Interviewer: The target is a bacterial helix-turn-helix protein of the HxlR type, and the binder is a 67-residue minibinder.

Target sequence: MPETIVQAEVCDDECPIKKTAEVIEGRWTTLVIRELLPGKKRFSEIQRALTGISPKVLTVRLRLLERRQLVTRTVFATVPPMTEYELTPLGRRLETVLEAMAEFGRQLPSDVGH

Starting binder: QLPGLNLEEVEDLEQMVLDILAVLAKAGASDEELRRVAREQIRMFYPEASDGQVEEMAERIMRRLRQ

Structure prediction before any mutation:
Amino acid sequence: MPETIVQAEVCDDECPIKKTAEVIEGRWTTLVIRELLPGKKRFSEIQRALTGISPKVLTVRLRLLERRQLVTRTVFATVPPMTEYELTPLGRRLETVLEAMAEFGRQLPSDVGH
Amino acid sequence: QLPGLNLEEVEDLEQMVLDILAVLAKAGASDEELRRVAREQIRMFYPEASDGQVEEMAERIMRRLRQ
């Protein structure tokens, strides 16, 4: 790969746009990332901040981010046990991505004419 | 939001519970305590599970913990 010319590929699993889209798709994943931008949080703190998210959905989203090395999870042997989540340095770079999305979104016409 | 758990999601849940149990085991929790915590955590993350599903998942996690 060091000598390979990187080509922009839209259709395969190594396409950078597709890889990013799989991380940020759905209404909850970007909100989870945003909630972690200020610093590490417990599972319950994230769930409380994201009104309406179920524990199952939050678990799935956090595991996705962890598998992608965007979030770390630390377990504490408290009573009851608790988990704490924090963005990795790579995960923190998503702040720039989210800001670009917001900048573009501000230029879109409003969908809520009601 | 309502597909049931697929195989990947079940494995994710089990891994999260397993990681909790590993920390507690390192802190000296007994197998009985570990099973109790496993059941509680499974119920918290997957409240729709039947008692049979909780027990089966907890025992699967305990086997993984001891490997």
């Amino acid at each position: 790969m060091p000598e390979t010319i990187v080509q922009a590929e839209v259709c395969d699993d190594e396409c950078p746009i597709k890889k990013t889209a799989e991380v940020i798709e759905g209404r909850w994943t970007t909100l989870v990332i945003r909630e972690l931008l200020p610093g590490k949080k417990r599972f319950s703190e994230i769930q409380r901040a994201l009104t309406g998210i179920s524990p199952k959905v939050l678990t799935v989203r956090l595991r996705l981010l962890e598998r992608r090395q965007l979030v770390t999870r630390t377990v504490f042997a408290t009573v009851p046990p608790m988990t704490e989540y924090e963005l990795t340095p790579l995960g923190r770079r998503l702040e720039t991505v989210l800001e670009a999305m917001a900048e573009f979104g501000r230029q879109l016409p409003s969908d809520v004419g009601h | 939001q309502l597909p049931g758990l697929n195989l990947e999601e079940v494995e994710d849940l089990e891994q999260m519970v397993l990681d909790i149990l590993a920390v507690l085991a390192k802190a000296g929790a007994s197998d009985e305590e570990l099973r109790r915590v496993a059941r509680e955590q499974i119920r918290m993350f997957y409240p729709e599970a039947s008692d049979g599903q909780v027990e089966e998942m907890a025992e699967r996690i305990m086997r993984r913990l001891r490997q």

What does the site look like?

Designer: The target's helices contribute Phe43, Pro55, Lys56, Thr59, Val60, Arg63, Glu66 and Arg67. Its strands add Arg73, Val75, Thr83 and Tyr85, and a loop carries Ala77 and Pro81. The binder lies across these mainly with its first helix. All structures and binding effects here are computed, and none of these binders has been made or tested.

Interviewer: Take the starting binder as the baseline. Should I worry about M16R?

Designer: Yes, binding is predicted to worsen. The binder's Met16 rests against the target's Thr59, Arg63 and Arg73, and with arginine there the complex has no reliable pose. A positive charge beside those arginines is probably repelled.

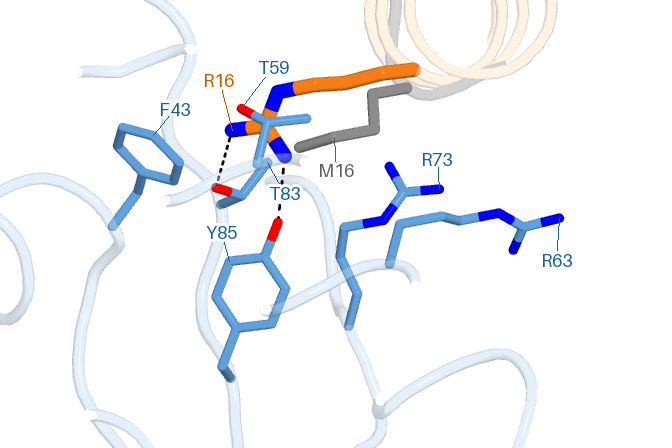
M16R near the target's Thr59, Arg63 and Arg73, with the old side chain gray, the new one orange and target residues blue. Each close-up shows one of several predicted models, with close polar atoms joined by dashes; only those that persist from model to model count as bonds in the text.

Interviewer: How would D19E change the interaction?

Designer: It likely wouldn't, by the prediction. Either acid forms a salt bridge with the target's Arg73 while lying near the like-charged Glu66. Glutamate gives up some packing against Arg73, but the retained charge seems to suffice.

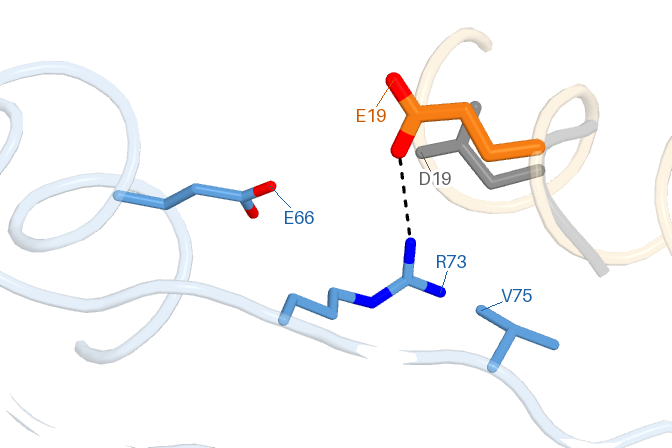
D19E beside the target's Glu66 and Arg73.

Interviewer: Does P3F give stronger binding?

Designer: No, predicted binding matches the baseline. Pro3, in the binder's opening loop, only grazes the target's Lys56, and phenylalanine finds no lasting contact. Its ring apparently has nothing to bury itself against.

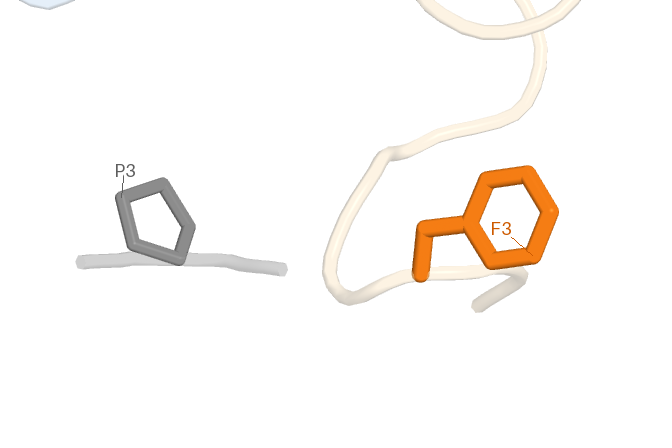
P3F, with the old binder laid onto the new pose and no target residue close enough to draw.

Interviewer: Is the effect of V23F with F45S positive, negative or null?

Designer: Strongly negative in the prediction. The binder's Val23 sits against the target's Val75 and Ala77, while Phe45, on the second helix, meets the target's Phe43. The candidate has no dependable pose. Crowding at 23 and lost hydrophobic surface at 45 could both contribute.

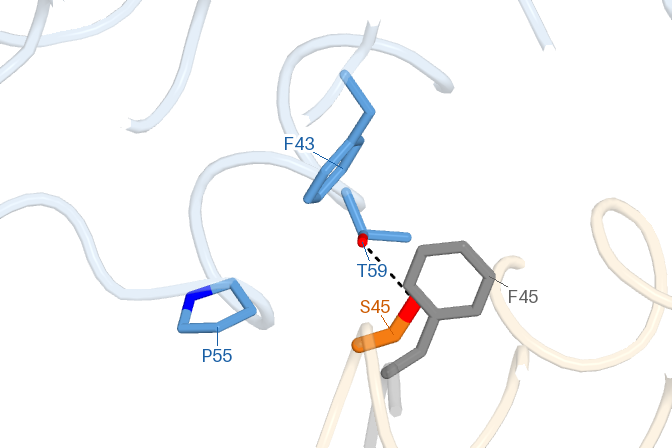
F45S near the target's Phe43, Pro55 and Thr59.

Interviewer: Is it fair to say V23F alone outperforms the baseline?

Designer: No, it is predicted to underperform, again without a convincing pose. The ring may be too large for the space beside the target's Val75 and Ala77. The drop is smaller than for the pair, suggesting that serine at 45 adds its own cost.

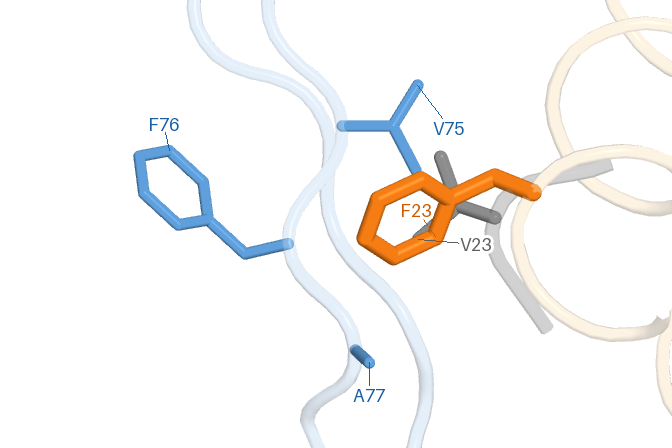
V23F beside the target's Val75, Phe76 and Ala77.

Interviewer: Might D19K with F45T hurt binding?

Designer: Yes, the prediction is weaker binding, with no settled pose. Lysine puts a positive charge where the binder's Asp19 pairs with the target's Arg73, and threonine replaces the ring that meets Phe43. The charge reversal is a plausible culprit, but neither edit is isolated.

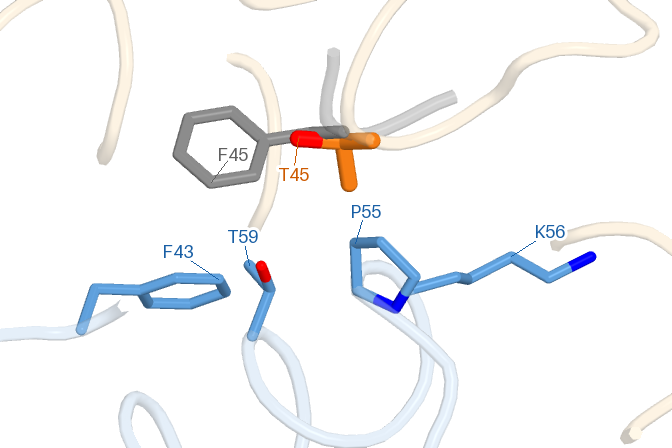
F45T near the target's Phe43, Pro55, Lys56 and Thr59.

Interviewer: What would Q1F do to the interaction?

Designer: The prediction leaves it about the same. At the binder's very tip, neither glutamine nor phenylalanine keeps in contact with the target, which probably explains the indifference.

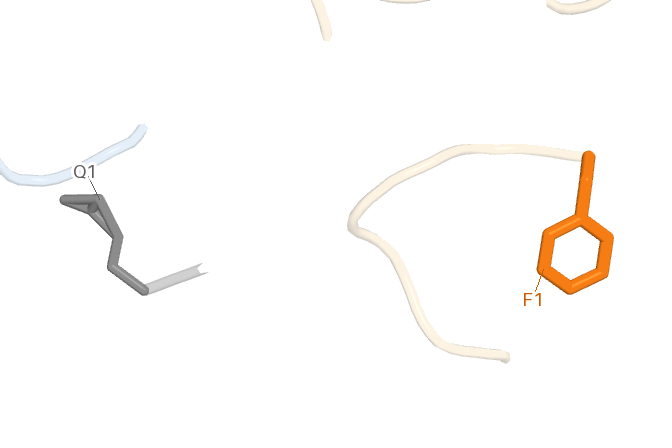
Q1F, with the old binder laid onto the new pose and no target residue within drawing range.

Interviewer: Does F45V bind more tightly than the baseline?

Designer: Yes, tighter binding is predicted, and this candidate becomes the baseline. The binder's Phe45 lies against the target's Phe43, whereas valine leans on Lys56. A compact nonpolar group may suit the hydrocarbon stem of that lysine. The serine and threonine candidates carry other edits, so they make imperfect comparisons.

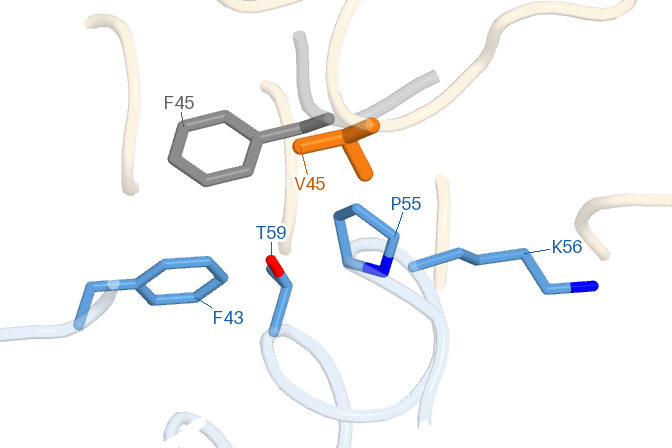
F45V among the target's Phe43, Pro55, Lys56 and Thr59.

Interviewer: Which way does V23A move affinity?

Designer: The predicted effect is about null, so Val23 stays. Alanine still touches the target's Val75 but loses Ala77. Taken with V23F, this suggests the position tolerates shrinking more readily than growing.

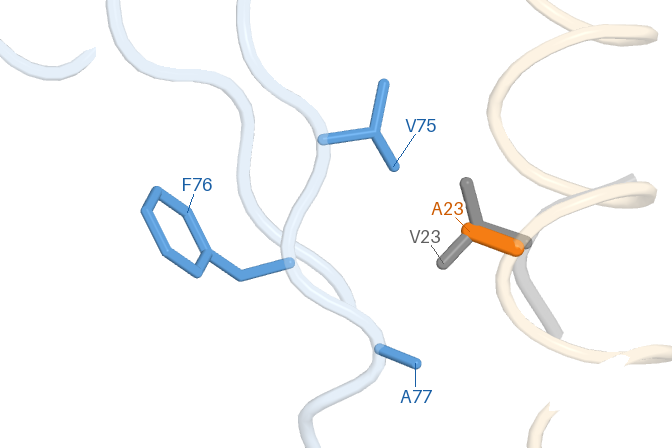
V23A beside the target's Val75 and Ala77.

Interviewer: Would you say M16V outperforms the baseline?

Designer: Yes, it is predicted to, and it carries forward. Methionine lies against the target's Thr59, Arg63, Arg73 and, in this baseline, Tyr85. Valine merely brushes Thr59, Arg63 and Arg73. Lighter contact doesn't itself explain a gain, though a short, uncharged side chain may let the helix seat more comfortably.

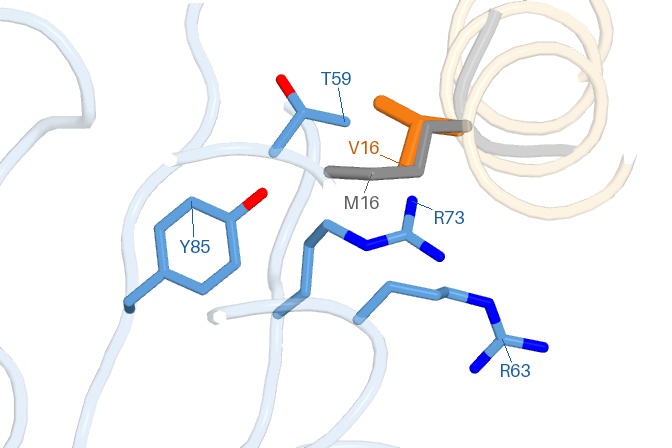
M16V facing the target's Thr59, Arg63, Arg73 and Tyr85.

Interviewer: Should D12E with Q41M concern me?

Designer: Yes, binding is expected to weaken. Glutamate keeps the salt bridges that the binder's Asp12 makes with the target's Arg63 and Arg67, and adds packing on Arg67. Methionine loses Gln41's faint touch on the target's Pro81.

Elsewhere, the binder's Val16 settles against Thr59 and its Met44 against Pro55, but its Glu8 loses a salt bridge to Arg67 and its Glu9 leaves Val60. Those losses may outweigh the gains, though I can't assign them to either edit.

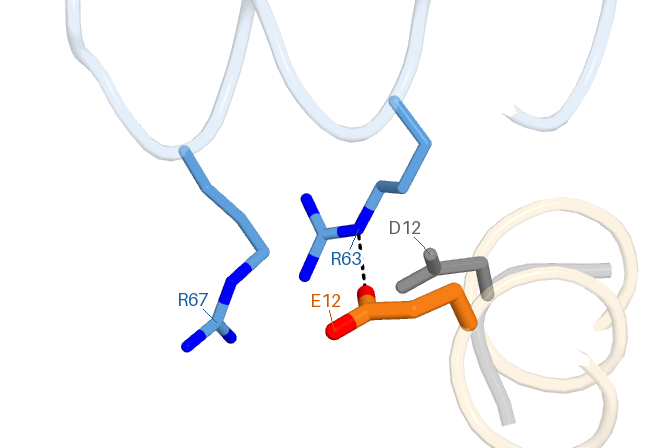
D12E beside the target's Arg63 and Arg67.

Interviewer: How would V16W affect the interaction?

Designer: It would weaken it greatly, according to the prediction. Where valine makes only light contact, tryptophan presses on the target's Phe43, Thr59, Arg63 and Arg73, with hydrogen bonds to Tyr85 and through backbone to Arg73. The binder's Asp19 also gains a salt bridge to Arg63.

However, the binder's Glu8 loses its bridge to Arg67, Glu9 comes off Val60, and Asp12 stops packing against Arg63. The bulky ring seems to make its own contacts at the expense of the rest of the helix.

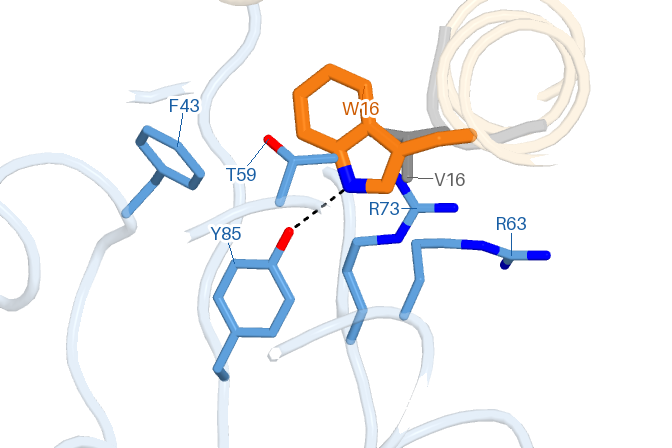
V16W among the target's Phe43, Thr59, Arg63, Arg73 and Tyr85.

Interviewer: Does D19E with E48D strengthen binding?

Designer: No, predicted binding weakens. Glutamate keeps the salt bridge to the target's Arg73, but loses packing there and comes near Glu66. The binder's loop residue 48 has no lasting target contact in either form. Since D19E alone is neutral on the starting binder, the cause could be E48D or the changed baseline, and the contacts don't settle which.

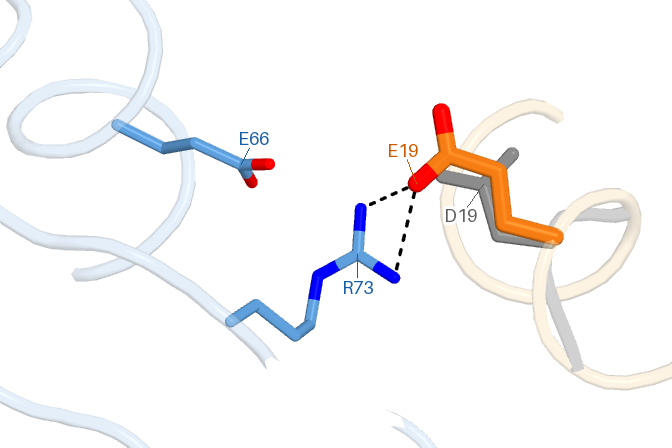
D19E near the target's Glu66 and Arg73.

Interviewer: Is D19F with E48D positive, negative or null for affinity?

Designer: Sharply negative, as computed, and no reliable pose emerges. This candidate differs from the previous one only at 19, so the extra drop points to phenylalanine. It cannot form the salt bridge with the target's Arg73, and its bulk may also interfere.

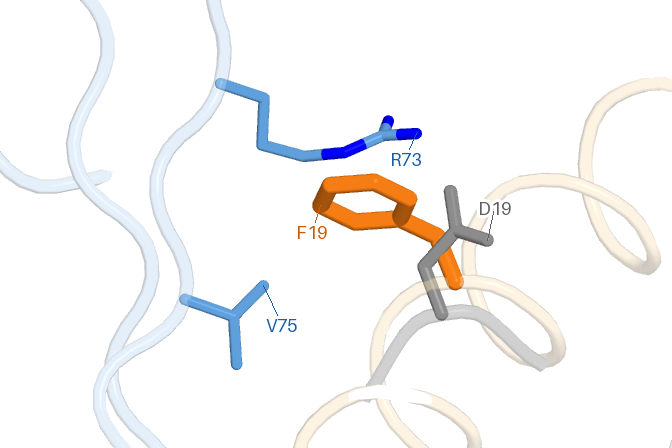
D19F beside the target's Arg73 and Val75.

Interviewer: Is it accurate that L5D with Q41Y beats the baseline?

Designer: Yes, in the prediction, and both edits carry forward. The binder's Leu5 rests on the target's Lys56, and aspartate keeps that contact while adding a salt bridge. Tyr41 trades glutamine's glancing contact with Pro81 for packing and a hydrogen bond with the target's Thr59.

The binder's Val16 also settles on Thr59 and its Met44 on Phe43 and Pro55, while its Val23 leaves Ala77. Both new side chains find chemically suitable partners, so either could be responsible.

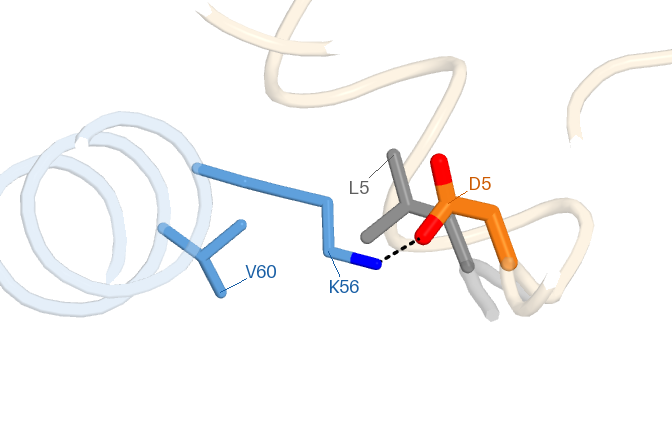
L5D near the target's Lys56 and Val60.

Interviewer: Could D12A with L24V damage binding?

Designer: No, the pair is predicted to enhance it and becomes the baseline. Alanine gives up Asp12's salt bridges to the target's Arg63 and Arg67, but still lies against Arg63 and now touches Val60. Valine keeps Leu24's contacts with the target's Ala77 and Pro81, while the binder's Asp19 loses its packing on Arg73. Smaller side chains may fit more closely, though neither edit can take the credit alone.

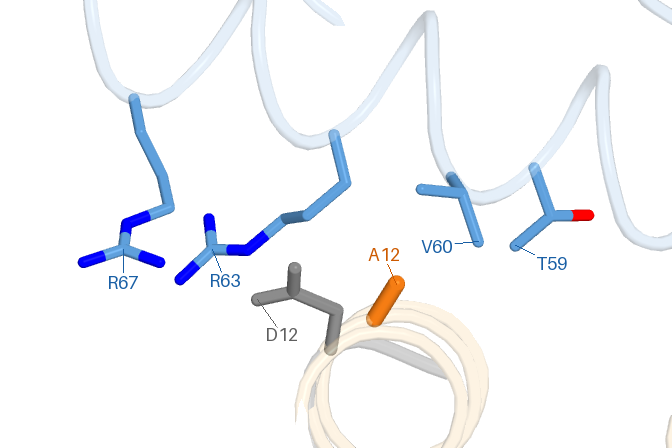
D12A near the target's Thr59, Val60, Arg63 and Arg67.

Interviewer: Which design comes out best overall?

Designer: That one, carrying L5D, D12A, M16V, L24V, Q41Y and F45V. It is predicted to bind far better than the starting binder, with a confidently modelled interface.

Final binder: QLPGDNLEEVEALEQVVLDILAVVAKAGASDEELRRVAREYIRMVYPEASDGQVEEMAERIMRRLRQ

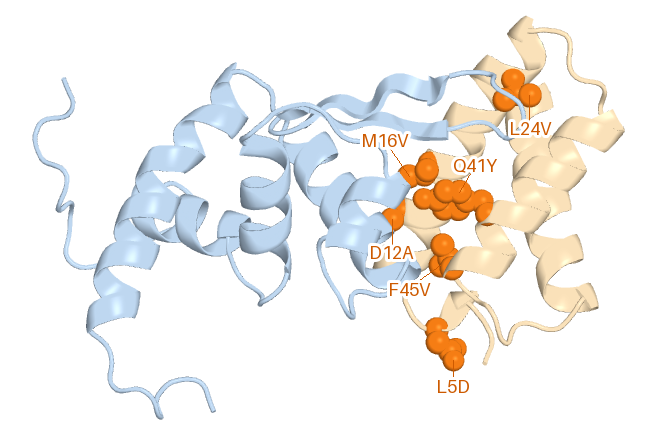
The whole final complex, with the target pale blue, the binder pale orange and side chains that differ from the start as orange spheres.

Interviewer: So what does this target want from a binder?

Designer: The predictions favor compact nonpolar side chains along the binder's first helix: Ala12 against the target's Val60 and Arg63, Val16 against Thr59 and Arg73, and Ile20, Val23 and Val24 across the patch formed by Val75, Ala77, Pro81 and Thr83. They also favor an acid at 19 for the target's Arg73. The target's Lys56 pairs with the binder's Glu9 in the final model, where the bridge from Asp5 no longer appears.

From the second helix, the favored design places Val37 on the target's Pro81, Tyr41 in a hydrogen bond with Thr59, Met44 on Phe43 and Pro55, and a small hydrophobic Val45 on Lys56, which the binder's Tyr46 also touches. Positions 9, 20, 37, 44 and 46 are never varied, so their roles rest on modelled contacts alone.

The predictions argue against large rings at 16, 19 and 23, against positive charge at 16 and probably 19, and possibly against serine at 45. Aromatics at 1 or 3 bring no predicted benefit. On this surface, a side chain that lets the whole helix fit appears more valuable than one that makes extra contacts of its own.